# A minibinder against a CMP/dCMP-type deaminase domain

The target is a CMP/dCMP-type deaminase domain-containing protein, and the sequence used here may be just one domain of it.

Target sequence: MAHLTKKDYKFFDMARKVAQESDFKNFHLGAVLVYKGRVISTGYNTNRTHPKQKKYNKYRHFNSSNKPVKNSLHAEMACIVNIPKCVENNIDFTQCKLYIYRISPGKHLQVGLSRPCPACRQAILDKGIRHLYYTGDGSFIHEELF

The site on the target spans a strand (R38 to T42), a loop (R48 to H50), and the stretch from V81 to N90, where two helical segments flank P84. A 73-residue minibinder meets it mainly through its third and fourth helices and their adjoining loops.

Starting binder: SAFEELLRERPEDEVIREIAEVAREMGYEPPDGVVRRLRVLYAARPVVPSMSFRDYVRELVEHVAEQERELRQ

Co-folded model of the target and the binder:
Amino acid sequence: MAHLTKKDYKFFDMARKVAQESDFKNFHLGAVLVYKGRVISTGYNTNRTHPKQKKYNKYRHFNSSNKPVKNSLHAEMACIVNIPKCVENNIDFTQCKLYIYRISPGKHLQVGLSRPCPACRQAILDKGIRHLYYTGDGSFIHEELF
Amino acid sequence: SAFEELLRERPEDEVIREIAEVAREMGYEPPDGVVRRLRVLYAARPVVPSMSFRDYVRELVEHVAEQERELRQ
Repeated sequence: MAHLTKKDYKFFDMARKVAQESDFKNFHLGAVLVYKGRVISTGYNTNRTHPKQKKYNKYRHFNSSNKPVKNSLHAEMACIVNIPKCVENNIDFTQCKLYIYRISPGKHLQVGLSRPCPACRQAILDKGIRHLYYTGDGSFIHEELF
Repeated sequence: SAFEELLRERPEDEVIREIAEVAREMGYEPPDGVVRRLRVLYAARPVVPSMSFRDYVRELVEHVAEQERELRQ
């Protein structure tokens, strides 16, 4: 198990609740961005598209079914675009922690792997965020980006 | 959490009323999911201590409204 604090588990729990707001049929993802213990943004995945997702989807190829990638907004991208400008201009993103939680649709809420896709990974890197926390199969994972 | 700490200084119902008032002044009726996001983002106010609570809430509502307009079916 990664070296997670009690606060990390609280932020994962918040991300889990955000994931329950998702309208995506196949899986629900929630993301929470934290700066020095303060939540500064949240986001969930949706069927709706967003120009920022389209911009970064150039880092993705066709999906596993060899079809064009859709520009539906991912939870981590939603979390980035939801940062208020006044907040964005006043923080050091290298000190942020991004928590991403995946659950199955329906009442079972099975936890799944939430590692960012190549598009969202690049957006996270470009923003300066270096600390990812995400769900795996049976565990929480901390990944540091360089 | 930072949200819990902020609420000790200002009652939650007062915060919610201020958000609703500012949104209505701007002609924006936020959906329930957007209201939840606005409440969360309010807790980040200590990052910008030079802003009054009202100016900060106005910035939040403007930002959220813009992001909702960027979303497409």

All structures and binding outcomes here come from computational prediction, not from experiment. Each variant is made from the best design so far, called the template, and compared with it. Mutations always refer to the binder.

## Helix 4, the tail and their neighbours

The first variant is R37→E + R72→K. In the starting binder, R37 of helix 3 rests on target N82, and R72 in the C-terminal tail shares a backbone hydrogen bond with target T49. Computed binding goes down, so the template stays. E37 hydrogen-bonds to N82 and K72 keeps the backbone bond, leaving no obvious explanation in the contacts.

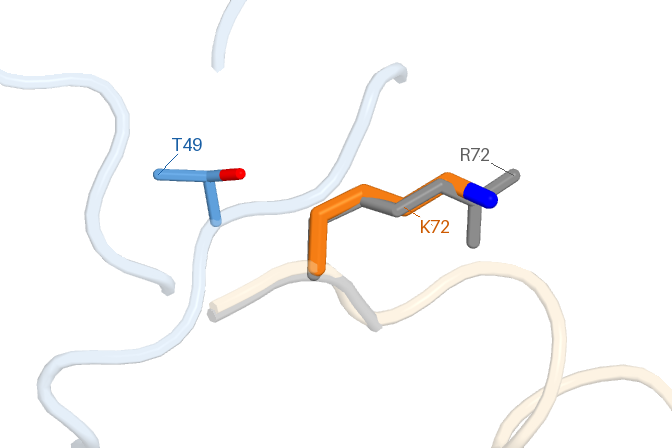
R72→K beside target T49, with the old side chain in gray, the new one in orange and target residues in blue. In every panel, a dashed line is a polar contact in that particular model; only those that persist from model to model count as bonds in the text.

H63→V changes a helix 4 histidine that hydrogen-bonds to the backbone of target V81, N82 and I83 and lies against N82, I83 and P84. The predicted effect is strongly negative. The binder can no longer be placed reliably on the target, probably because valine has neither the reach nor the polar ring nitrogens to engage that backbone.

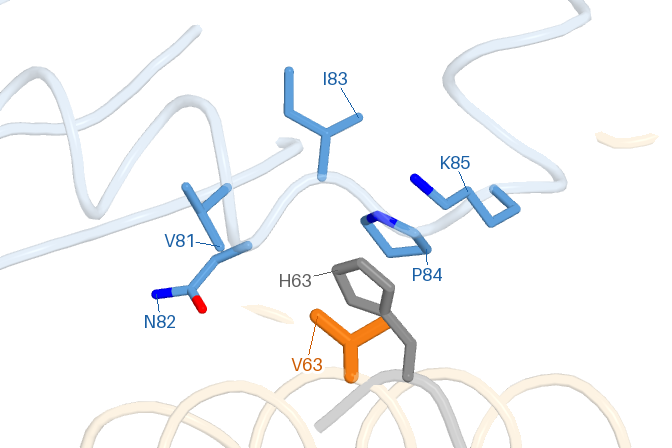
H63→V beside target V81 through K85.

L71→E puts a charge in the tail, where leucine nestles against target R48, H50 and L73. The modelled interface deteriorates sharply. E71 touches only R48, adding a hydrogen bond involving backbone, while binder H63 loses its bonds to V81 and I83 and binder Q67 its bond to H50. Despite the nearby arginine, this spot seems to need nonpolar packing.

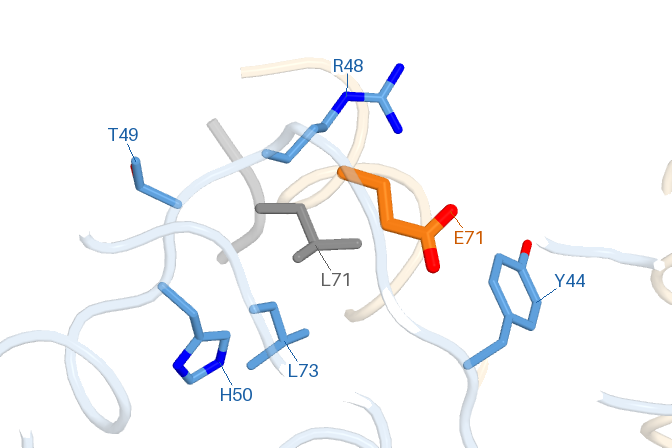
L71→E among target Y44, R48, T49, H50 and L73.

L60→I rearranges a helix 4 side chain that sits on target P84. This is expected to enhance affinity, and the variant becomes the template. I60 still covers P84; elsewhere, binder V48 trades target N90 for V87, and binder L41 leaves target S41. Branching closer to the backbone may seat the helix better against the proline ring.

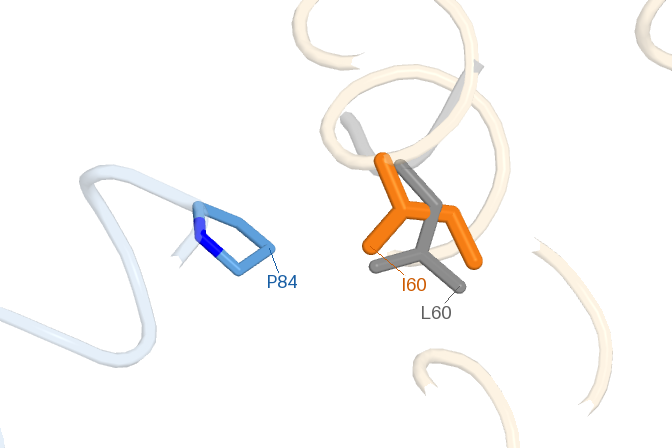
L60→I against target P84.

Y56→D + H63→L alters helix 4 twice: Y56 lies on target C86 and V87, and H63 bonds to the backbone of target V81 and I83. The pair is predicted to be very harmful. No dependable binding mode emerges. Aspartate brings charge to a nonpolar patch and leucine cannot make histidine's hydrogen bonds, so either could be responsible.

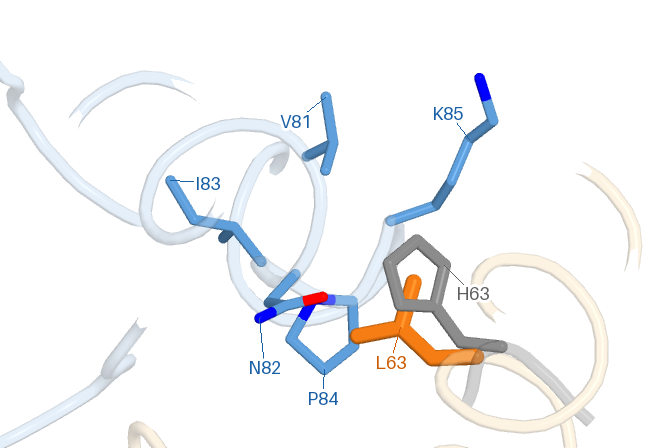
H63→L near target V81 through K85, with the variant laid onto the template's pose.

## Across helices 3 and 4

V40→P replaces a helix 3 valine that touches target M14 and T42. Computed binding falls steeply, and the binder's position becomes uncertain. Proline lacks the amide hydrogen that a helix uses internally, so it probably distorts the segment facing the target's strand.

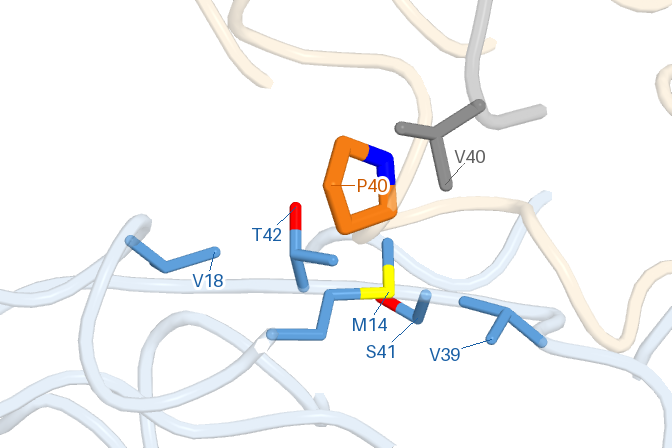
V40→P near target M14, V39, S41 and T42, overlaid on the template's pose.

Y28→F + E70→R combines a loop position that has no lasting target contact with a helix 4 glutamate that leans on target H50. The modelled interface improves, and both mutations are carried forward in the new template. R70 reaches target P51 as well as H50, while F28 remains without steady contact. Arginine's longer side chain is a plausible reason, but an effect of F28 on the binder's own fold cannot be excluded.

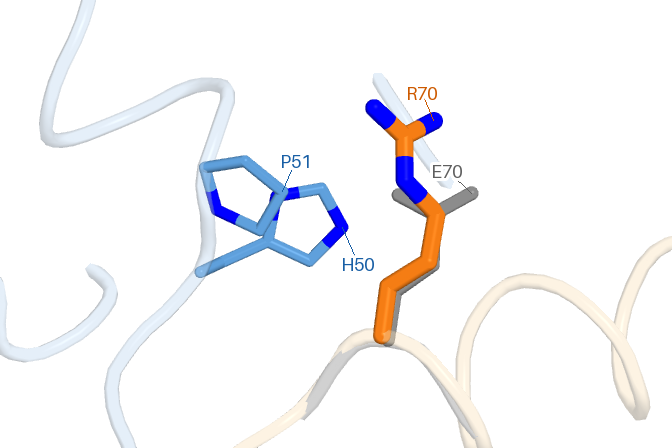
E70→R beside target H50 and P51.

In A43→D + Q67→F, the helix 3 alanine has a backbone hydrogen bond with target R38, and the helix 4 glutamine bonds to target H50 and touches V81. The variant is expected to reduce affinity greatly. It yields no trustworthy complex. Phenylalanine cannot keep the bond to H50, and aspartate is a poor helix former; their effects cannot be separated.

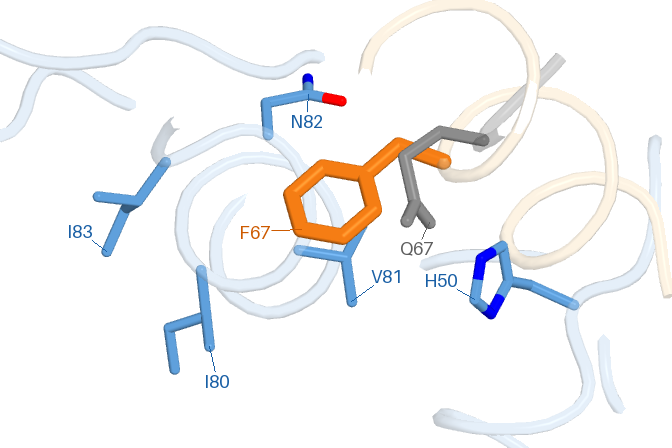
Q67→F near target H50 and I80 through I83, overlaid on the template's pose.

L71→W enlarges the tail leucine, which in this template contacts target R48 and H50. The predicted effect is heavily negative. W71 does add contact with target L73 and a hydrogen bond to H50, and binder H63 regains its bond to N82. However, binder V40, Q67 and R70 lose their packing on target M14, V81 and P51, respectively. The large ring may gain local contacts by pushing the rest of the binder out of position.

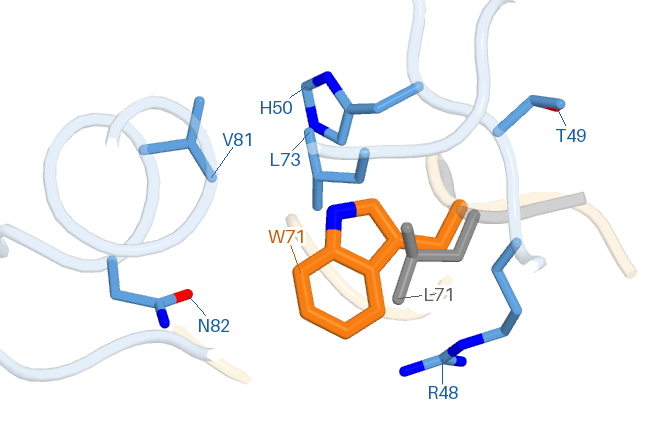
L71→W among target R48, T49, H50, L73, V81 and N82.

L41→A shortens a helix 3 leucine that shares target P84 with binder I60. Computed binding drops substantially. The prediction cannot settle on a placement, which suggests that a methyl group leaves too large a gap beside the proline.

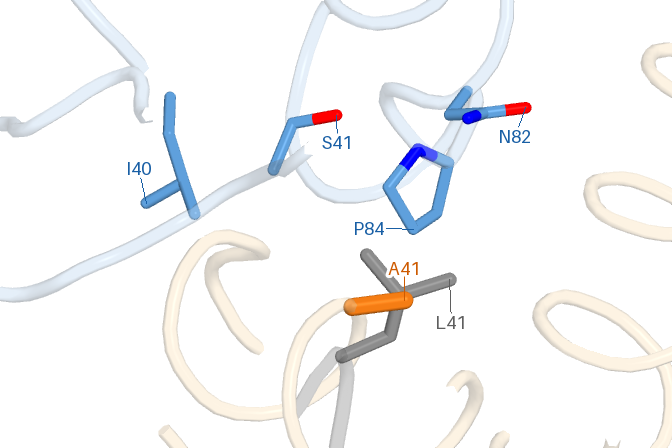
L41→A near target I40, S41, N82 and P84, overlaid on the template's pose.

P46→L + E59→D changes a proline at the end of helix 3, against target R38, and a helix 4 glutamate against target C86. Together they are predicted to be highly harmful. Both contacts survive, D59 adds a hydrogen bond to the C86 backbone, and binder R36 gains packing on target E21, though binder V40 leaves M14. These shifts do little to explain so large a loss.

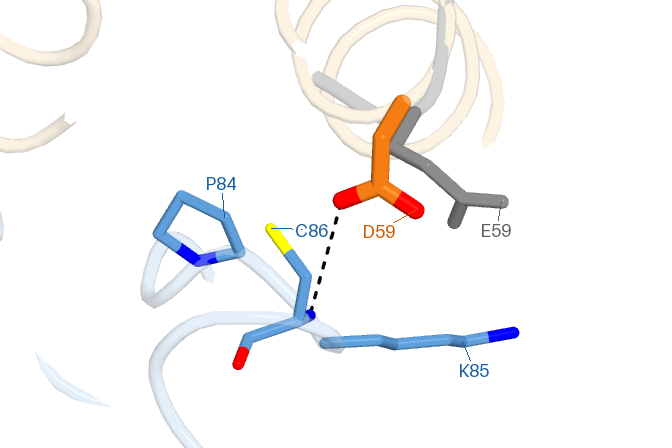
E59→D beside target P84, K85 and C86.

L71→A trims the tail side chain that covers target R48 and H50. The modelled interface deteriorates badly. A71 keeps R48, with a hydrogen bond involving backbone, but loses H50. Binder H63 exchanges its bonds to V81 and I83 for one to N82, and binder Q67 stops bonding to H50. Taken with the glutamate and tryptophan results, this suggests that a medium-sized nonpolar side chain here keeps helix 4 aligned.

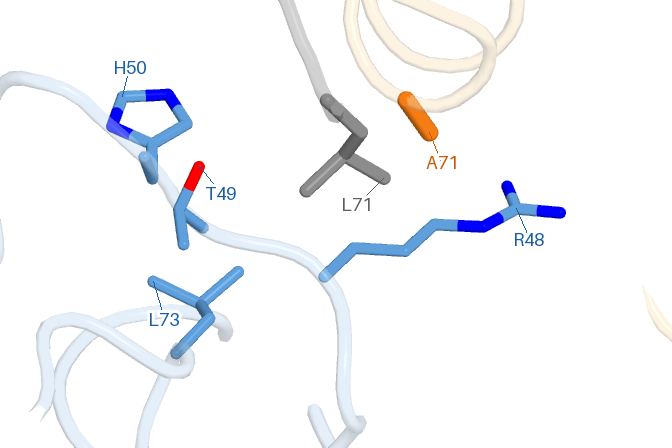
L71→A beside target R48, T49, H50 and L73.

## Around target P84 and the neighbouring strand

L41→R + H63→S replaces two residues that touch target P84, with H63 also bonding to the nearby backbone. A major reduction in affinity is expected. The binder finds no convincing position. Arginine probably suits the nonpolar contact poorly, and serine may be too short to stand in for histidine.

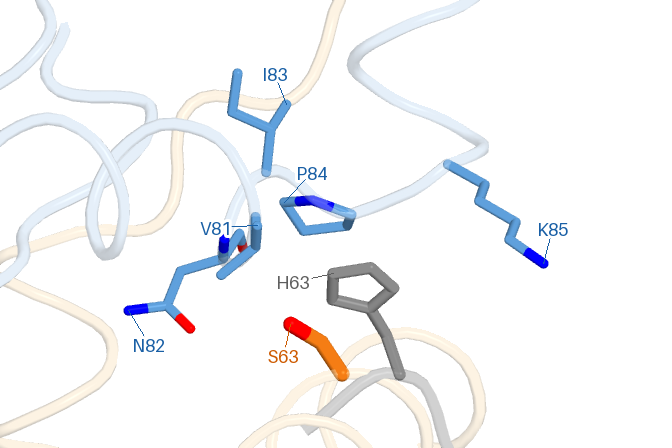
H63→S near target V81 through K85, overlaid on the template's pose.

L41→F + V47→A changes the leucine on target P84 and a helix 3 valine on target N90. Computed binding goes down markedly. F41 spreads over target I40, S41 and P84, but A47 only grazes N90, and binder V40 and P46 come away from target M14 and R38. The ring may wedge helix 3 outward, although the smaller residue at 47 could matter too.

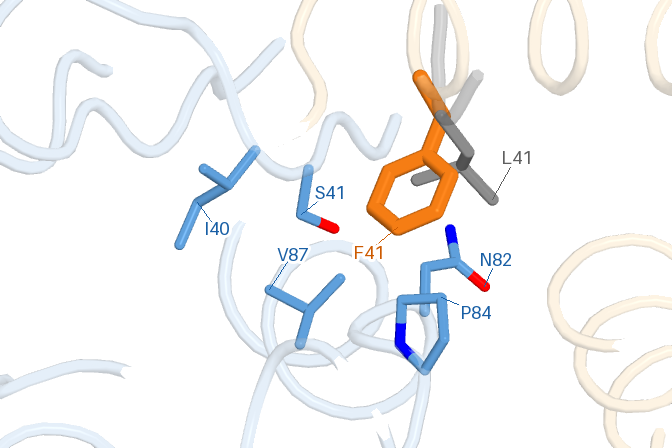
L41→F among target I40, S41, N82, P84 and V87.

R36→N + A44→G acts on helix 3, where R36 forms a salt bridge with target E21 and A44 sits against target I40. The predicted effect is severely negative, and no reliable arrangement of the two chains remains. Asparagine has no charge to pair with E21, while glycine removes a snug methyl group and tends to loosen helices. Both may contribute.

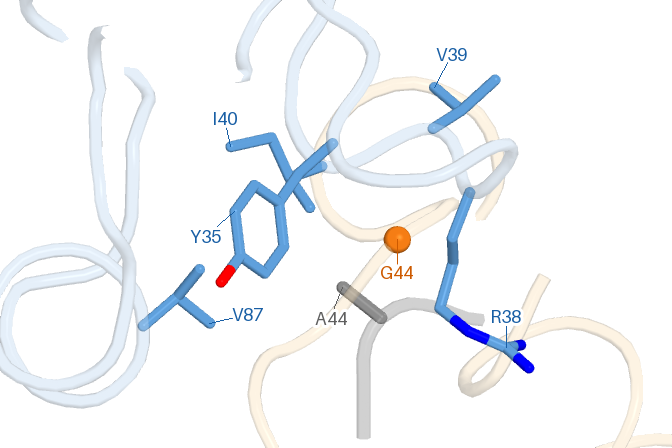
A44→G near target Y35, R38, V39, I40 and V87, overlaid on the template's pose.

I60→R swaps the isoleucine on target P84 for a long, charged side chain. This is predicted to be very harmful, with the binder's placement left unresolved. Since leucine and isoleucine both give a defined complex, the position appears to need compact hydrocarbon against the proline.

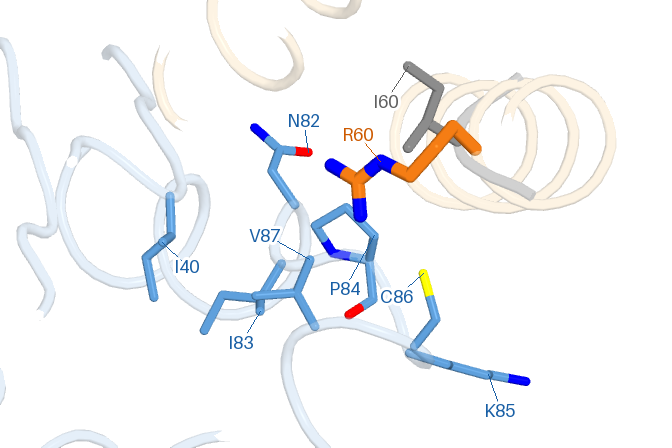
I60→R near target I40 and N82 through V87, overlaid on the template's pose.

## Polar contacts along the site

E68→T + R70→N shortens two residues near the end of helix 4. E68 makes a salt bridge with target R48, and R70 lies along target H50 and P51. The modelled interface deteriorates greatly. Neither replacement holds a steady contact, and binder R37, V40 and I60 lose target N82, M14 and P84, while binder V47 gains Y35, V87 and I91. The binder seems to shift once this end is released.

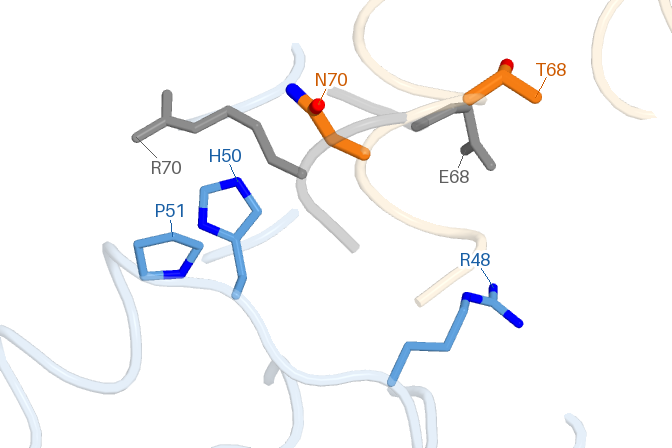
E68→T + R70→N beside target R48, H50 and P51.

H63→I places a branched nonpolar residue where histidine bonds to the backbone of target V81 and I83 and touches N82 through P84. Computed binding plunges, again without a credible complex. Isoleucine is larger than valine yet fares similarly, suggesting that hydrophobic bulk cannot replace the ring and its hydrogen bonds.

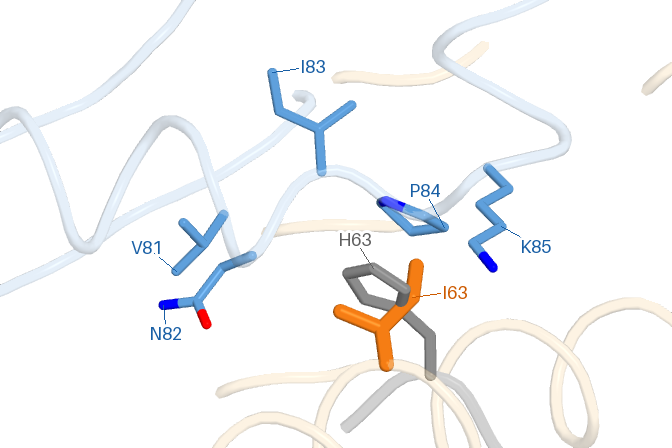
H63→I near target V81 through K85, overlaid on the template's pose.

R36→V + E68→K changes the binder residues that form salt bridges with target E21 and R48, respectively. The pair is expected to reduce affinity sharply. Neither new residue keeps a lasting contact. Valine cannot pair with glutamate and lysine likely repels arginine, though the share of each is unknown.

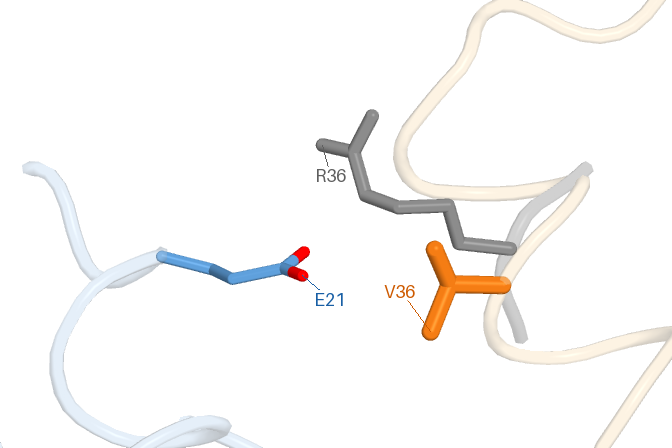
R36→V beside target E21.

## The whole interface

The best design overall carries Y28→F + L60→I + E70→R. It is predicted to bind better than the starting binder, and its interface is modelled with confidence.

Final binder: SAFEELLRERPEDEVIREIAEVAREMGFEPPDGVVRRLRVLYAARPVVPSMSFRDYVREIVEHVAEQERRLRQ

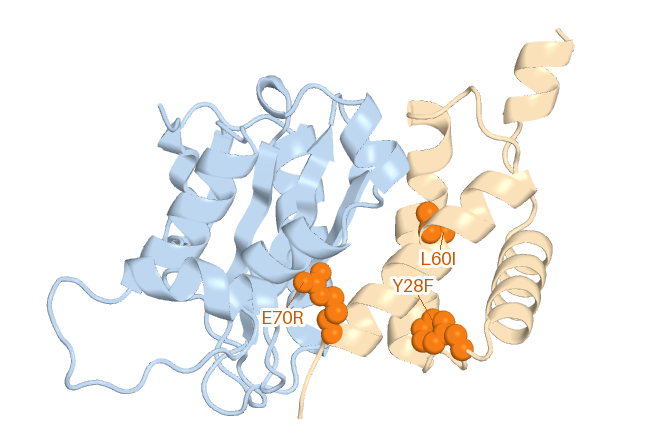
The final complex, with the target in pale blue, the binder in pale orange and side chains that differ from the start as orange spheres.

The predictions favor a closely fitted nonpolar core around target P84, with leucine at binder position 41 and isoleucine at 60. Beside it, they favor histidine at 63 to hydrogen-bond with the target's backbone. In the tail, leucine at 71 suits target R48 and H50 better than the smaller, larger or charged residues tried.

The evidence for the surrounding positions comes from paired mutations and is less certain. It supports keeping binder R36 and E68 opposite target E21 and R48, Q67 bonded to target H50, and a long side chain such as arginine at 70, reaching toward target P51. It also supports keeping alanine at 44 against target I40 and tyrosine at 56 over target C86 and V87.

The changes to avoid, by these predictions, are charge or cavities at the nonpolar contacts, proline at position 40 within helix 3, and bulky rings that gain local contacts while displacing others. The favored binder holds helix 3, helix 4 and the tail against the target all at once.